# Nanobody mutations against ribosomal protein uL24

The target is large ribosomal subunit protein uL24 from unclassified Candidatus Dependentiae: MKMKKNDLVVVVSGDDKGKTGPIIDVSSKKGKVKVQNVGVAVRHARARRQGETSGIRKQERWIDASNVKKIEQ

The starting binder is a nanobody, numbered sequentially along the chain: QVQLVESGGGLAKPGGSLRLSCVATGTLSKHYNAGWYRQAPGKDRELVAEIDVLGVTNYADSVKGRFTISRDDAKNAVYLQMSDLKSEDTAVYYCNIRQWRRVRGRPEYFEYWGQGTRVTVSS

This is the structural model for those sequences.
Amino acid sequence: MKMKKNDLVVVVSGDDKGKTGPIIDVSSKKGKVKVQNVGVAVRHARARRQGETSGIRKQERWIDASNVKKIEQ
Amino acid sequence: QVQLVESGGGLAKPGGSLRLSCVATGTLSKHYNAGWYRQAPGKDRELVAEIDVLGVTNYADSVKGRFTISRDDAKNAVYLQMSDLKSEDTAVYYCNIRQWRRVRGRPEYFEYWGQGTRVTVSS
Repeated sequence: MKMKKNDLVVVVSGDDKGKTGPIIDVSSKKGKVKVQNVGVAVRHARARRQGETSGIRKQERWIDASNVKKIEQ
Repeated sequence: QVQLVESGGGLAKPGGSLRLSCVATGTLSKHYNAGWYRQAPGKDRELVAEIDVLGVTNYADSVKGRFTISRDDAKNAVYLQMSDLKSEDTAVYYCNIRQWRRVRGRPEYFEYWGQGTRVTVSS
């Protein structure tokens, strides 16, 4: 099934089963997608210059496209 | 516009049962998550039970084995069957529904709350 940015999907298997959201990124080559607020990992961003404050970033993980299904409006 | 109407609260004795109902007015997408929350006087609102779009349920430890959440999509209704009630179950119970919908082509996230139904458990 063809997946594209902004498609609304439900996760049908894995640790995030039952979660819903729009697709925010697609990798057709790897067969993976990112879904808003699904598979979120907290990352600690390193300071790049002396004196800069380190930050915390949230990032959705790439998940296998076979683990999602499109949902109708 | 979606509005949630809870009913089924009231007075119960310890060991008794109540069934709460939450009926949505207006149009819901078929793909919503729902839950029941409660708030006792002087405490924060806490999750009691939830059911997702696939029918998978999750319960607070304090209610496992006593409460059952279910949904009836034909009626746009969510239920909480409460059994073996205890005094610590006394609270106002709120229905919650969450869903993604498109507005002018853009996905947006909506969350709806009912006004609450009071459950009192006393001897």

A structure prediction model generated every structure and binding outcome described here; none was measured.

## 1. Positions 52, 54, 102 and 107

Hypothetically, would serine in place of Asp52, glutamine in place of Leu54, asparagine in place of Arg102 and glycine in place of Pro107 make this binder worse at binding the target or better? In CDR2, Asp52 packs against target Gly18, and Leu54 against Val10, Lys17 and Gly18. In CDR3, the Arg102 side chain hydrogen-bonds to the backbone of Asn6 and touches Gln73, while Pro107 covers Asn6, Leu8 and Pro22.

Much worse, by prediction, so the baseline stays as it is. None of the four new residues is placed reliably on the target. Glutamine and glycine probably give up nonpolar contact, but the mutations cannot be separated.

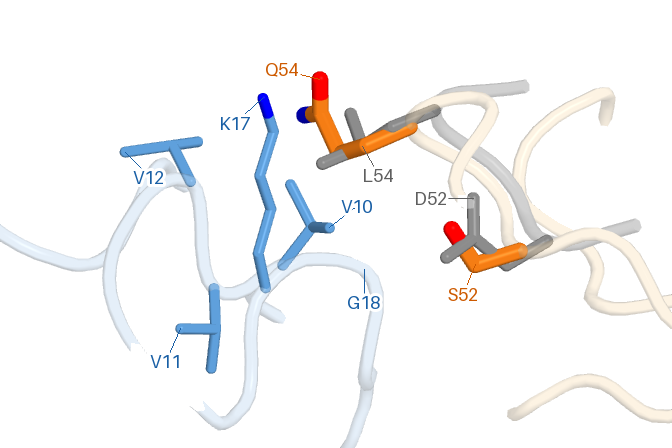
Glutamine in place of Leu54 and serine in place of Asp52, with the old side chains gray, the new ones orange and target residues including Val10, Lys17 and Gly18 blue. Dashes in these pictures mark polar contacts in a single prediction; the discussion ignores those that don't recur across predictions.

## 2. Positions 31 and 100

True or false: tyrosine in place of both His31 and Trp100 would cost the binder some of its binding to the target. His31, in CDR1, packs against target Ile71. Trp100, in CDR3, spans Leu8, Thr20, Gly21, Pro22 and Gln36, and its side chain hydrogen-bonds to the backbone of Thr20.

False; predicted binding is about the same, and the baseline is kept. Tyr31 holds Ile71 and adds Glu72. Tyr100 loses Gln36 and the hydrogen bond but keeps its other contacts, perhaps because it is still aromatic.

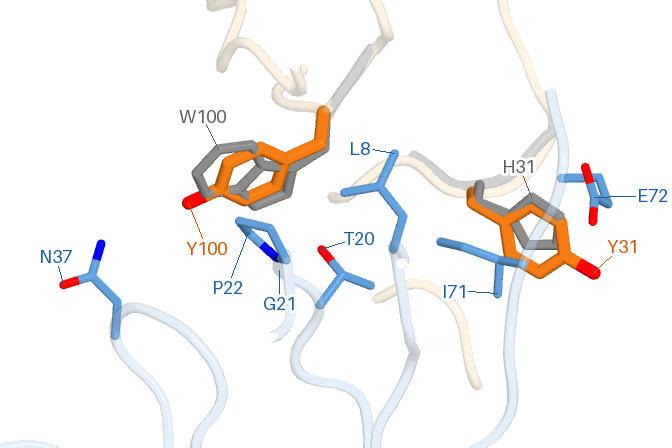
Tyrosine in place of Trp100 and of His31, near target residues including Leu8, Pro22, Ile71 and Glu72.

## 3. Positions 31 and 107

If methionine in place of His31 and serine in place of Pro107 were adopted, would the pair be worth keeping for binding purposes? His31 rests on target Ile71, and Pro107 on Asn6, Leu8 and Pro22.

No, binding is predicted to decline, and neither mutation is carried forward. The model does not settle either new side chain against the target. Serine is small and polar, so it probably offers little to Leu8 and Pro22, though methionine may share the blame.

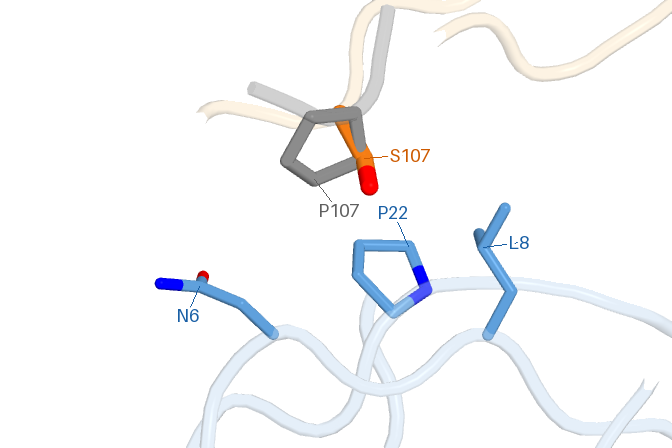
Serine in place of Pro107, near target Asn6, Leu8 and Pro22.

## 4. Positions 53 and 54

Is binding better after alanine replaces Val53 and serine replaces Leu54, or not? These CDR2 neighbors both pack against target Val10. Val53 also touches Thr20, and Leu54 also reaches Lys17 and Gly18.

Not. It's predicted to be worse, and the baseline is unchanged. Neither replacement has a dependable position at the interface. The likeliest loss is Leu54's nonpolar bulk, which small, polar serine cannot supply, but this candidate does not isolate it from the change at 53.

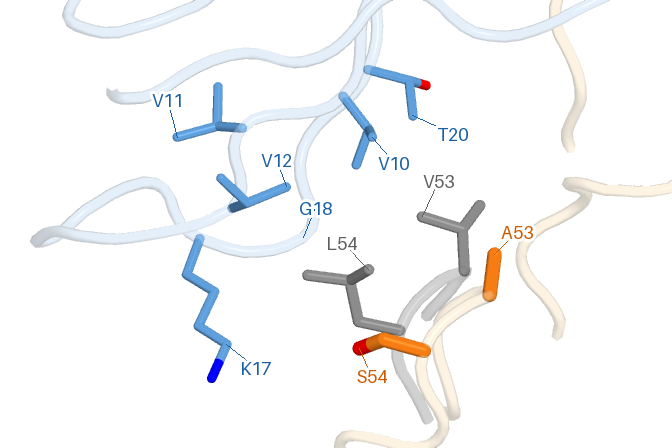
Serine in place of Leu54 and alanine in place of Val53, laid onto the earlier design's pose near target residues including Val10, Lys17, Gly18 and Thr20.

## 5. Positions 29, 33, 54 and 102

Are isoleucine in place of Ser29, aspartate in place of Asn33, tyrosine in place of Leu54 and serine in place of Arg102 likely to make the binder stickier toward the target? In CDR1, Ser29 has no steady contact and Asn33 only grazes Gly18 and Thr20. Leu54 packs against Val10, Lys17 and Gly18, and Arg102 engages Asn6 and Gln73.

No, likely far less sticky, and the baseline holds. The predicted positions of all four new residues are unreliable. Serine is much shorter than arginine and probably cannot replace its contacts, but any of the mutations could contribute.

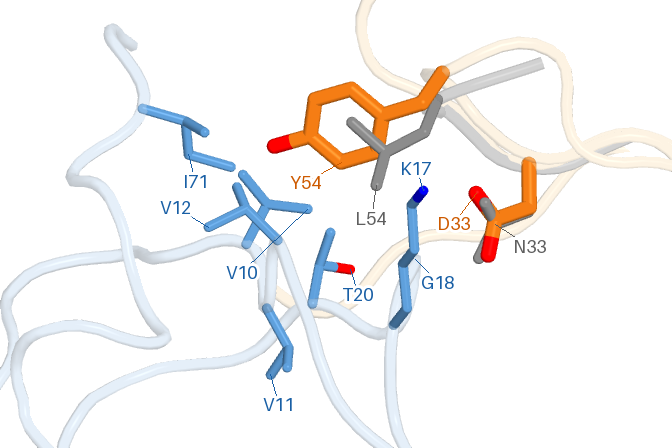
Tyrosine in place of Leu54 and aspartate in place of Asn33, laid onto the earlier design's pose near target residues including Val10, Lys17, Gly18 and Thr20.

## 6. Positions 31 and 100, again

Hypothetically, would leucine in place of His31 and lysine in place of Trp100 make this binder worse at binding the target or better? His31 packs against target Ile71. Trp100 covers Leu8, Thr20, Gly21, Pro22 and Gln36, with its side-chain hydrogen bond to the Thr20 backbone.

Far worse, the model predicts, and neither mutation is kept. No trustworthy contacts emerge for either residue. Lysine brings a charge and no aromatic ring to a site lined by Leu8 and Pro22, which probably hurts, although the leucine came with it.

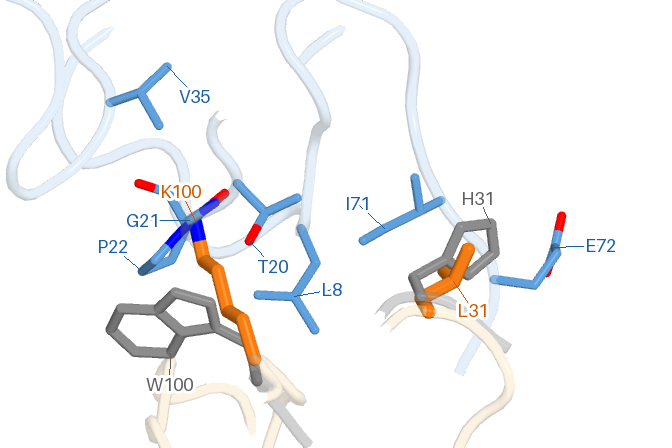
Lysine in place of Trp100 and leucine in place of His31, laid onto the earlier design's pose near target residues including Leu8, Thr20, Pro22 and Ile71.

## 7. Positions 53 and 107

True or false: leucine in place of both Val53 and Pro107 would cost the binder some of its binding to the target. Val53 packs against target Val10 and Thr20; Pro107 packs against Asn6, Leu8 and Pro22.

False; binding is predicted to be retained, with no real gain, so the baseline stays. Leu53 keeps both contacts. Leu107 keeps Leu8 and Pro22 but drops Asn6, while the backbone of binder Gly105 gains a hydrogen bond to Asn6. Both positions stay nonpolar, which may be why little changes.

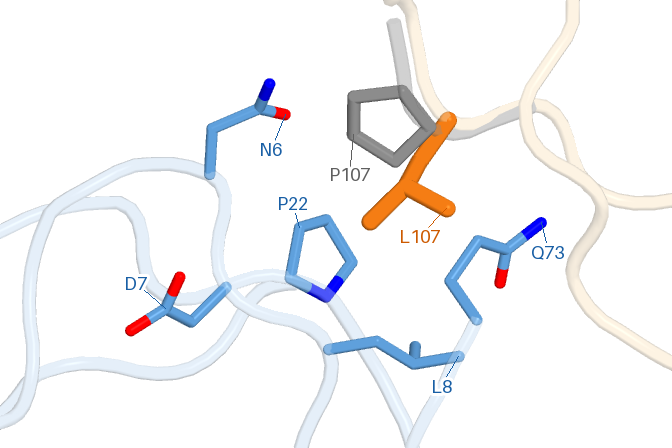
Leucine in place of Pro107, near target residues including Asn6, Leu8 and Pro22.

## 8. Positions 56 and 107

If isoleucine in place of Val56 and phenylalanine in place of Pro107 were adopted, would they be worth keeping for binding purposes? Val56, in CDR2, has no steady target contact, while Pro107 packs against Asn6, Leu8 and Pro22.

Yes, binding is predicted to improve, and both mutations enter the baseline. Ile56 now packs against Lys17, and Phe107 keeps all three of proline's partners. The Trp100 side chain also hydrogen-bonds to Thr20 itself, and the Gly105 backbone to Asn6, while Arg102 loses its hydrogen bond. Larger nonpolar side chains probably help, but the pair is not separated.

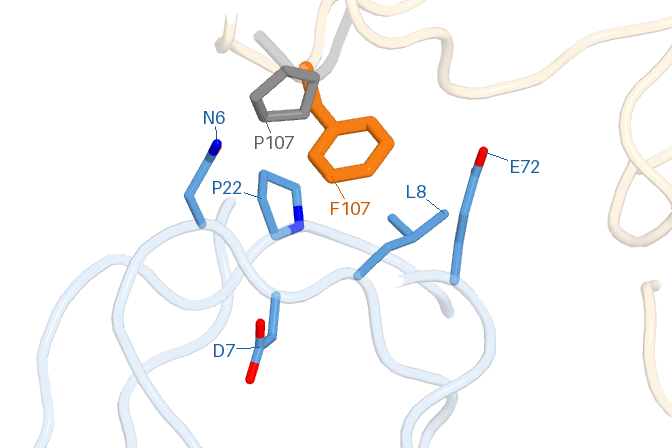
Phenylalanine in place of Pro107, near target residues including Asn6, Leu8 and Pro22.

## 9. Positions 31, 100, 106 and 107

Is binding better after phenylalanine replaces His31, tyrosine replaces Trp100, serine replaces Arg106 and leucine replaces Phe107, or not? His31 touches target Ile71, and Arg106 just brushes Asn6. Trp100 has its broad packing and two hydrogen bonds at Thr20; Phe107 covers Asn6, Leu8 and Pro22.

Not. It's predicted to be worse, and the baseline stays. Phe31 adds Glu72, and Arg102 regains its hydrogen bond to the Asn6 backbone. But Tyr100 loses Thr20, Gln36 and both hydrogen bonds, and Leu107 loses Asn6. Smaller side chains at 100 and 107 probably cover less of the target.

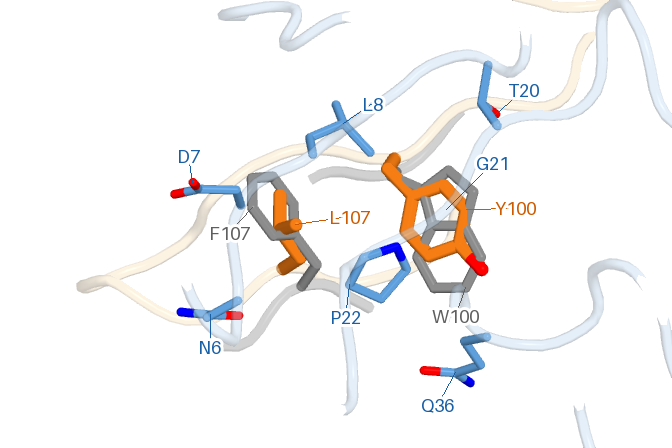
Tyrosine in place of Trp100 and leucine in place of Phe107, near target residues including Asn6, Leu8, Thr20 and Pro22.

## 10. Positions 31, 53, 56 and 102

Are phenylalanine in place of His31, glutamine in place of Val53, glutamate in place of Ile56 and serine in place of Arg102 likely to make the binder stickier toward the target? His31 packs against Ile71, Val53 against Val10 and Thr20, and Ile56 against Lys17. Arg102 now makes only marginal contact with Asn6 and Gln73.

No, likely much less sticky, and none of the four is kept. The model gives no reliable placement for them. Polar glutamine is probably a poor partner for Val10. Glutamate might be expected to attract Lys17, yet any such benefit does not rescue this candidate.

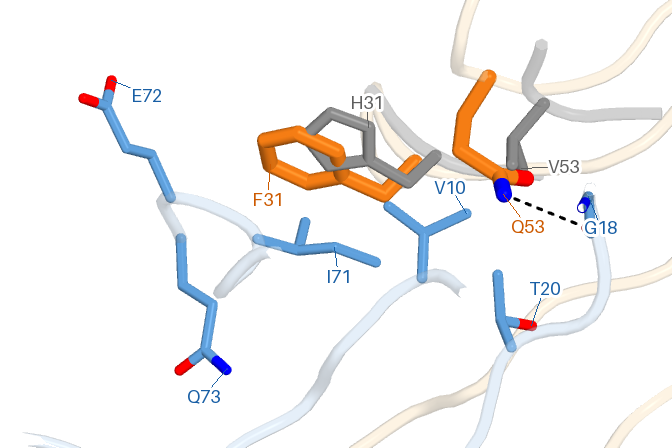
Glutamine in place of Val53 and phenylalanine in place of His31, near target residues including Val10, Thr20 and Ile71.

## 11. Positions 53, 56, 100 and 107

Hypothetically, would threonine in place of Val53, glutamate in place of Ile56, phenylalanine in place of Trp100 and serine in place of Phe107 make this binder worse at binding the target or better? Val53 touches Val10 and Thr20, and Ile56 touches Lys17. Trp100 packs broadly and hydrogen-bonds at Thr20, and Phe107 covers Asn6, Leu8 and Pro22.

Much worse, on the model's prediction, and the baseline is unchanged. All four replacements lack a dependable pose. Serine removes the aromatic bulk at 107, a probable contributor, but the individual costs remain unknown.

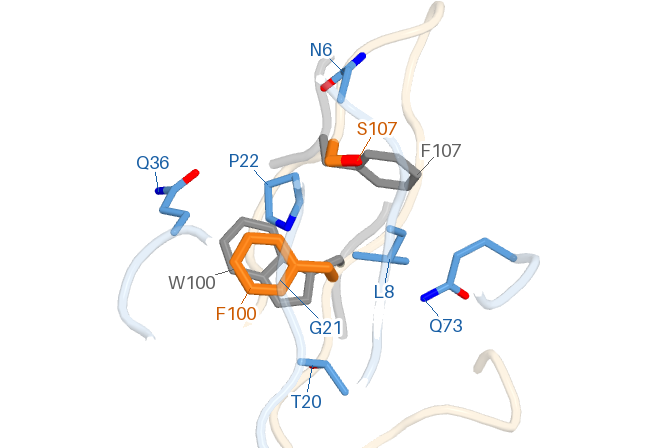
Phenylalanine in place of Trp100 and serine in place of Phe107, near target residues including Leu8, Thr20, Pro22 and Gln36.

## 12. Positions 52 and 108

True or false: leucine in place of Asp52 and valine in place of Glu108 would cost the binder some of its binding to the target. Asp52 packs against target Gly18; Glu108, in CDR3, has no steady contact.

False; the binder is predicted to gain binding, and both mutations join the baseline. Leu52 still packs against Gly18, and Val108 still touches nothing steadily. Nearby, Leu54 trades Gly18 for Val12, while Trp100 gains Asn37 but loses its hydrogen bond to the Thr20 side chain. Leucine's nonpolar surface may help, but these mixed contacts do not fully explain the gain.

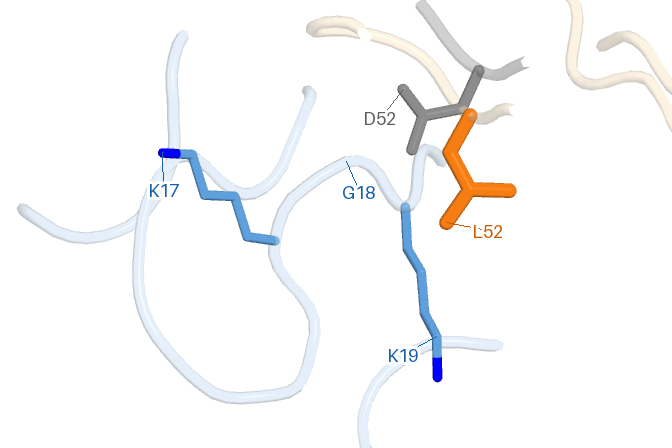
Leucine in place of Asp52, near target Lys17, Gly18 and Lys19.

## 13. Positions 52, 56, 100 and 107

If glycine in place of Leu52, asparagine in place of Ile56, tyrosine in place of Trp100 and leucine in place of Phe107 were adopted, would they be worth keeping for binding purposes? Leu52 packs against Gly18 and Ile56 against Lys17. Trp100 reaches from Leu8 to Asn37 and hydrogen-bonds to the Thr20 backbone; Phe107 covers Asn6, Leu8, Pro22 and Gln73.

No, binding is predicted to decline, and the baseline stands. Asn56 hydrogen-bonds to the Lys17 backbone, Leu54 regains Gly18, and Arg102 regains its bond to Asn6. Against that, Gly52 has no steady contact, Tyr100 loses Gln36, Asn37 and its hydrogen bond, and Leu107 loses Asn6 and Gln73. The lost side-chain bulk probably outweighs the new polar contacts.

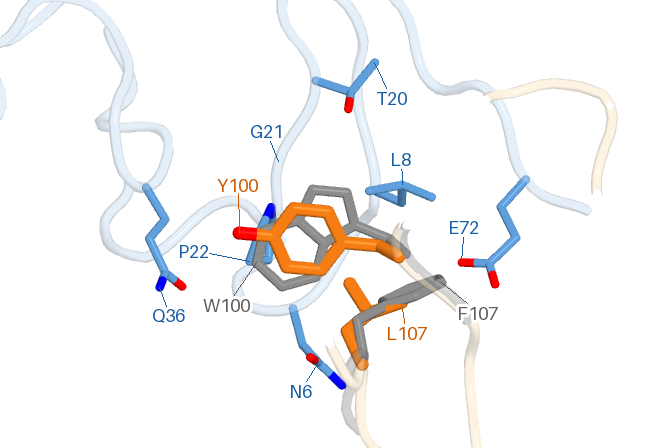
Tyrosine in place of Trp100 and leucine in place of Phe107, with the old binder laid onto the new pose near target residues including Leu8, Thr20, Pro22 and Gln36.

## 14. Positions 56 and 100

Is binding better after methionine replaces Ile56 and glutamate replaces Trp100, or not? Ile56 packs against target Lys17, and Trp100 has the same broad contacts and hydrogen bond as before.

Not. It's predicted to be far worse, and the baseline is kept. Neither new side chain is placed with confidence. Glutamate puts a negative charge where an aromatic ring met Leu8 and Pro22, a likely problem, though methionine's share is unknown.

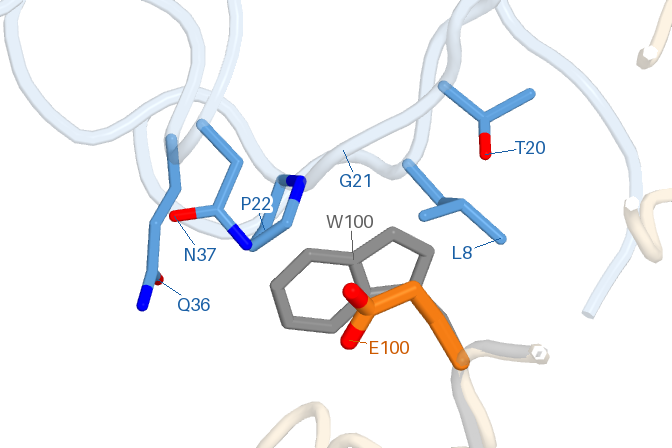
Glutamate in place of Trp100, laid onto the earlier design's pose near target residues including Leu8, Thr20, Pro22 and Asn37.

## 15. Positions 28, 29, 33 and 53

Are isoleucine in place of Leu28, methionine in place of Ser29, aspartate in place of Asn33 and alanine in place of Val53 likely to make the binder stickier toward the target? Leu28 and Ser29, in CDR1, lack steady contacts, Asn33 grazes Gly18 and Thr20, and Val53 packs against Val10 and Thr20.

Yes, likely stickier, and all four mutations enter the baseline. Met29 packs against Gln73, which His31 now also touches and hydrogen-bonds through its backbone. Ala53 gives up Val10 and Thr20 but packs against Gly18, with a backbone-to-backbone hydrogen bond. Ile56 also gains Gly18, while Trp100 loses Asn37. Alanine's small size may favor the Gly18 contact, but no single mutation earns the credit.

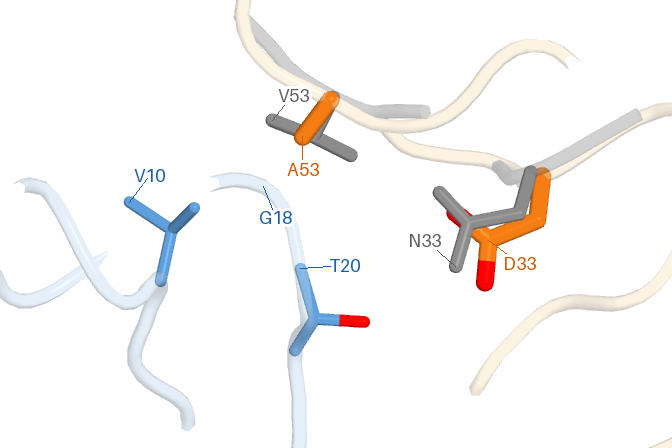
Alanine in place of Val53 and aspartate in place of Asn33, near target Val10, Gly18 and Thr20.

## 16. Positions 33 and 107

Hypothetically, would alanine in place of Asp33 and leucine in place of Phe107 make this binder worse at binding the target or better? Asp33 makes only slight contact with Gly18 and Thr20; Phe107 packs against Asn6, Leu8 and Pro22.

Worse, by prediction, and the baseline stays. Ala33 has no steady contact, and Leu107 loses Asn6. His31 loses both contacts with Gln73, and Ile56 loses Gly18, although Arg102 regains its hydrogen bond to Asn6. Leucine's lack of an aromatic ring may matter, but the change at 33 is not ruled out.

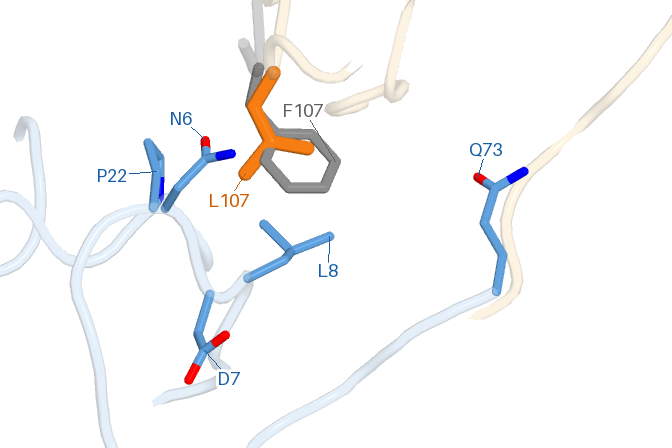
Leucine in place of Phe107, near target residues including Asn6, Leu8, Pro22 and Gln73.

## 17. Positions 30 and 109

True or false: arginine in place of Lys30 and tryptophan in place of Tyr109 would cost the binder some of its binding to the target. Lys30, in CDR1, lightly touches Gln73, and Tyr109, in CDR3, lightly touches Asn37.

True, binding is predicted to be lost, and neither mutation is kept. Arg30 preserves the positive charge and the light contact. Trp109 has no steady contact, and Ile56 loses Gly18. These small shifts explain the decline only in part.

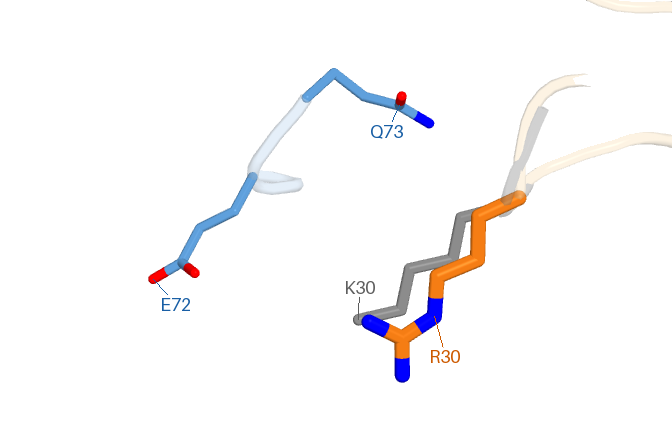
Arginine in place of Lys30, near target Glu72 and Gln73.

## The overall best

The best design is the candidate from trial 15, predicted to bind far better than the start. It carries Ile28, Met29, Asp33, Leu52, Ala53, Ile56, Phe107 and Val108: QVQLVESGGGLAKPGGSLRLSCVATGTIMKHYDAGWYRQAPGKDRELVAEILALGITNYADSVKGRFTISRDDAKNAVYLQMSDLKSEDTAVYYCNIRQWRRVRGRFVYFEYWGQGTRVTVSS

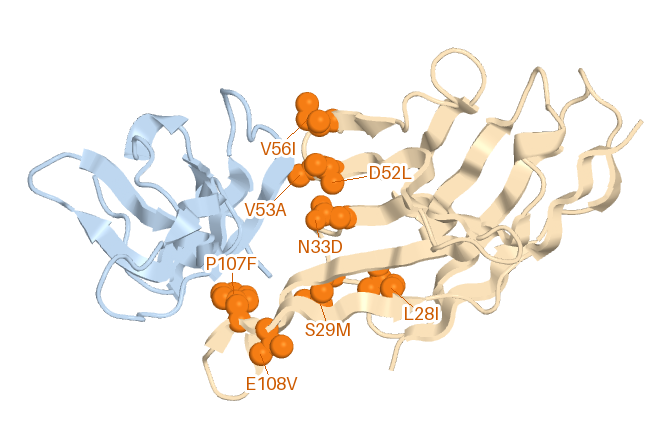
The whole final complex, with the target pale blue, the binder pale orange and the side chains that differ from the start shown as orange spheres.

## What this target wants from a binder

The predictions favor a broad aromatic residue at 100, over Leu8, Thr20, Gly21 and Pro22. Tryptophan serves best here; tyrosine is tolerated once but appears in two weaker candidates. Lysine and glutamate both accompany large losses, so charge there is best avoided.

At 107, facing Asn6, Leu8 and Pro22, they favor nonpolar bulk, with phenylalanine in the best design. Leucine holds even once against proline, but each candidate that swaps phenylalanine for it declines. Glycine and serine appear only in losing groups.

In CDR2, Leu54 is worth keeping by Val10 and Lys17: glutamine, serine and tyrosine all come with losses. Leucine at 52 and isoleucine at 56 suit the Gly18 and Lys17 region, whereas glutamate at 56 features in two large declines. Position 53 accepts small or nonpolar residues in some settings, and alanine's result depends on its companions.

His31 and Met29 add contacts near Ile71 and Gln73. Arg102 is less clear: its hydrogen bond to Asn6 comes and goes, and it is present in several weaker candidates. Since most mutations were tried in groups, these are preferences to test singly, not settled rules.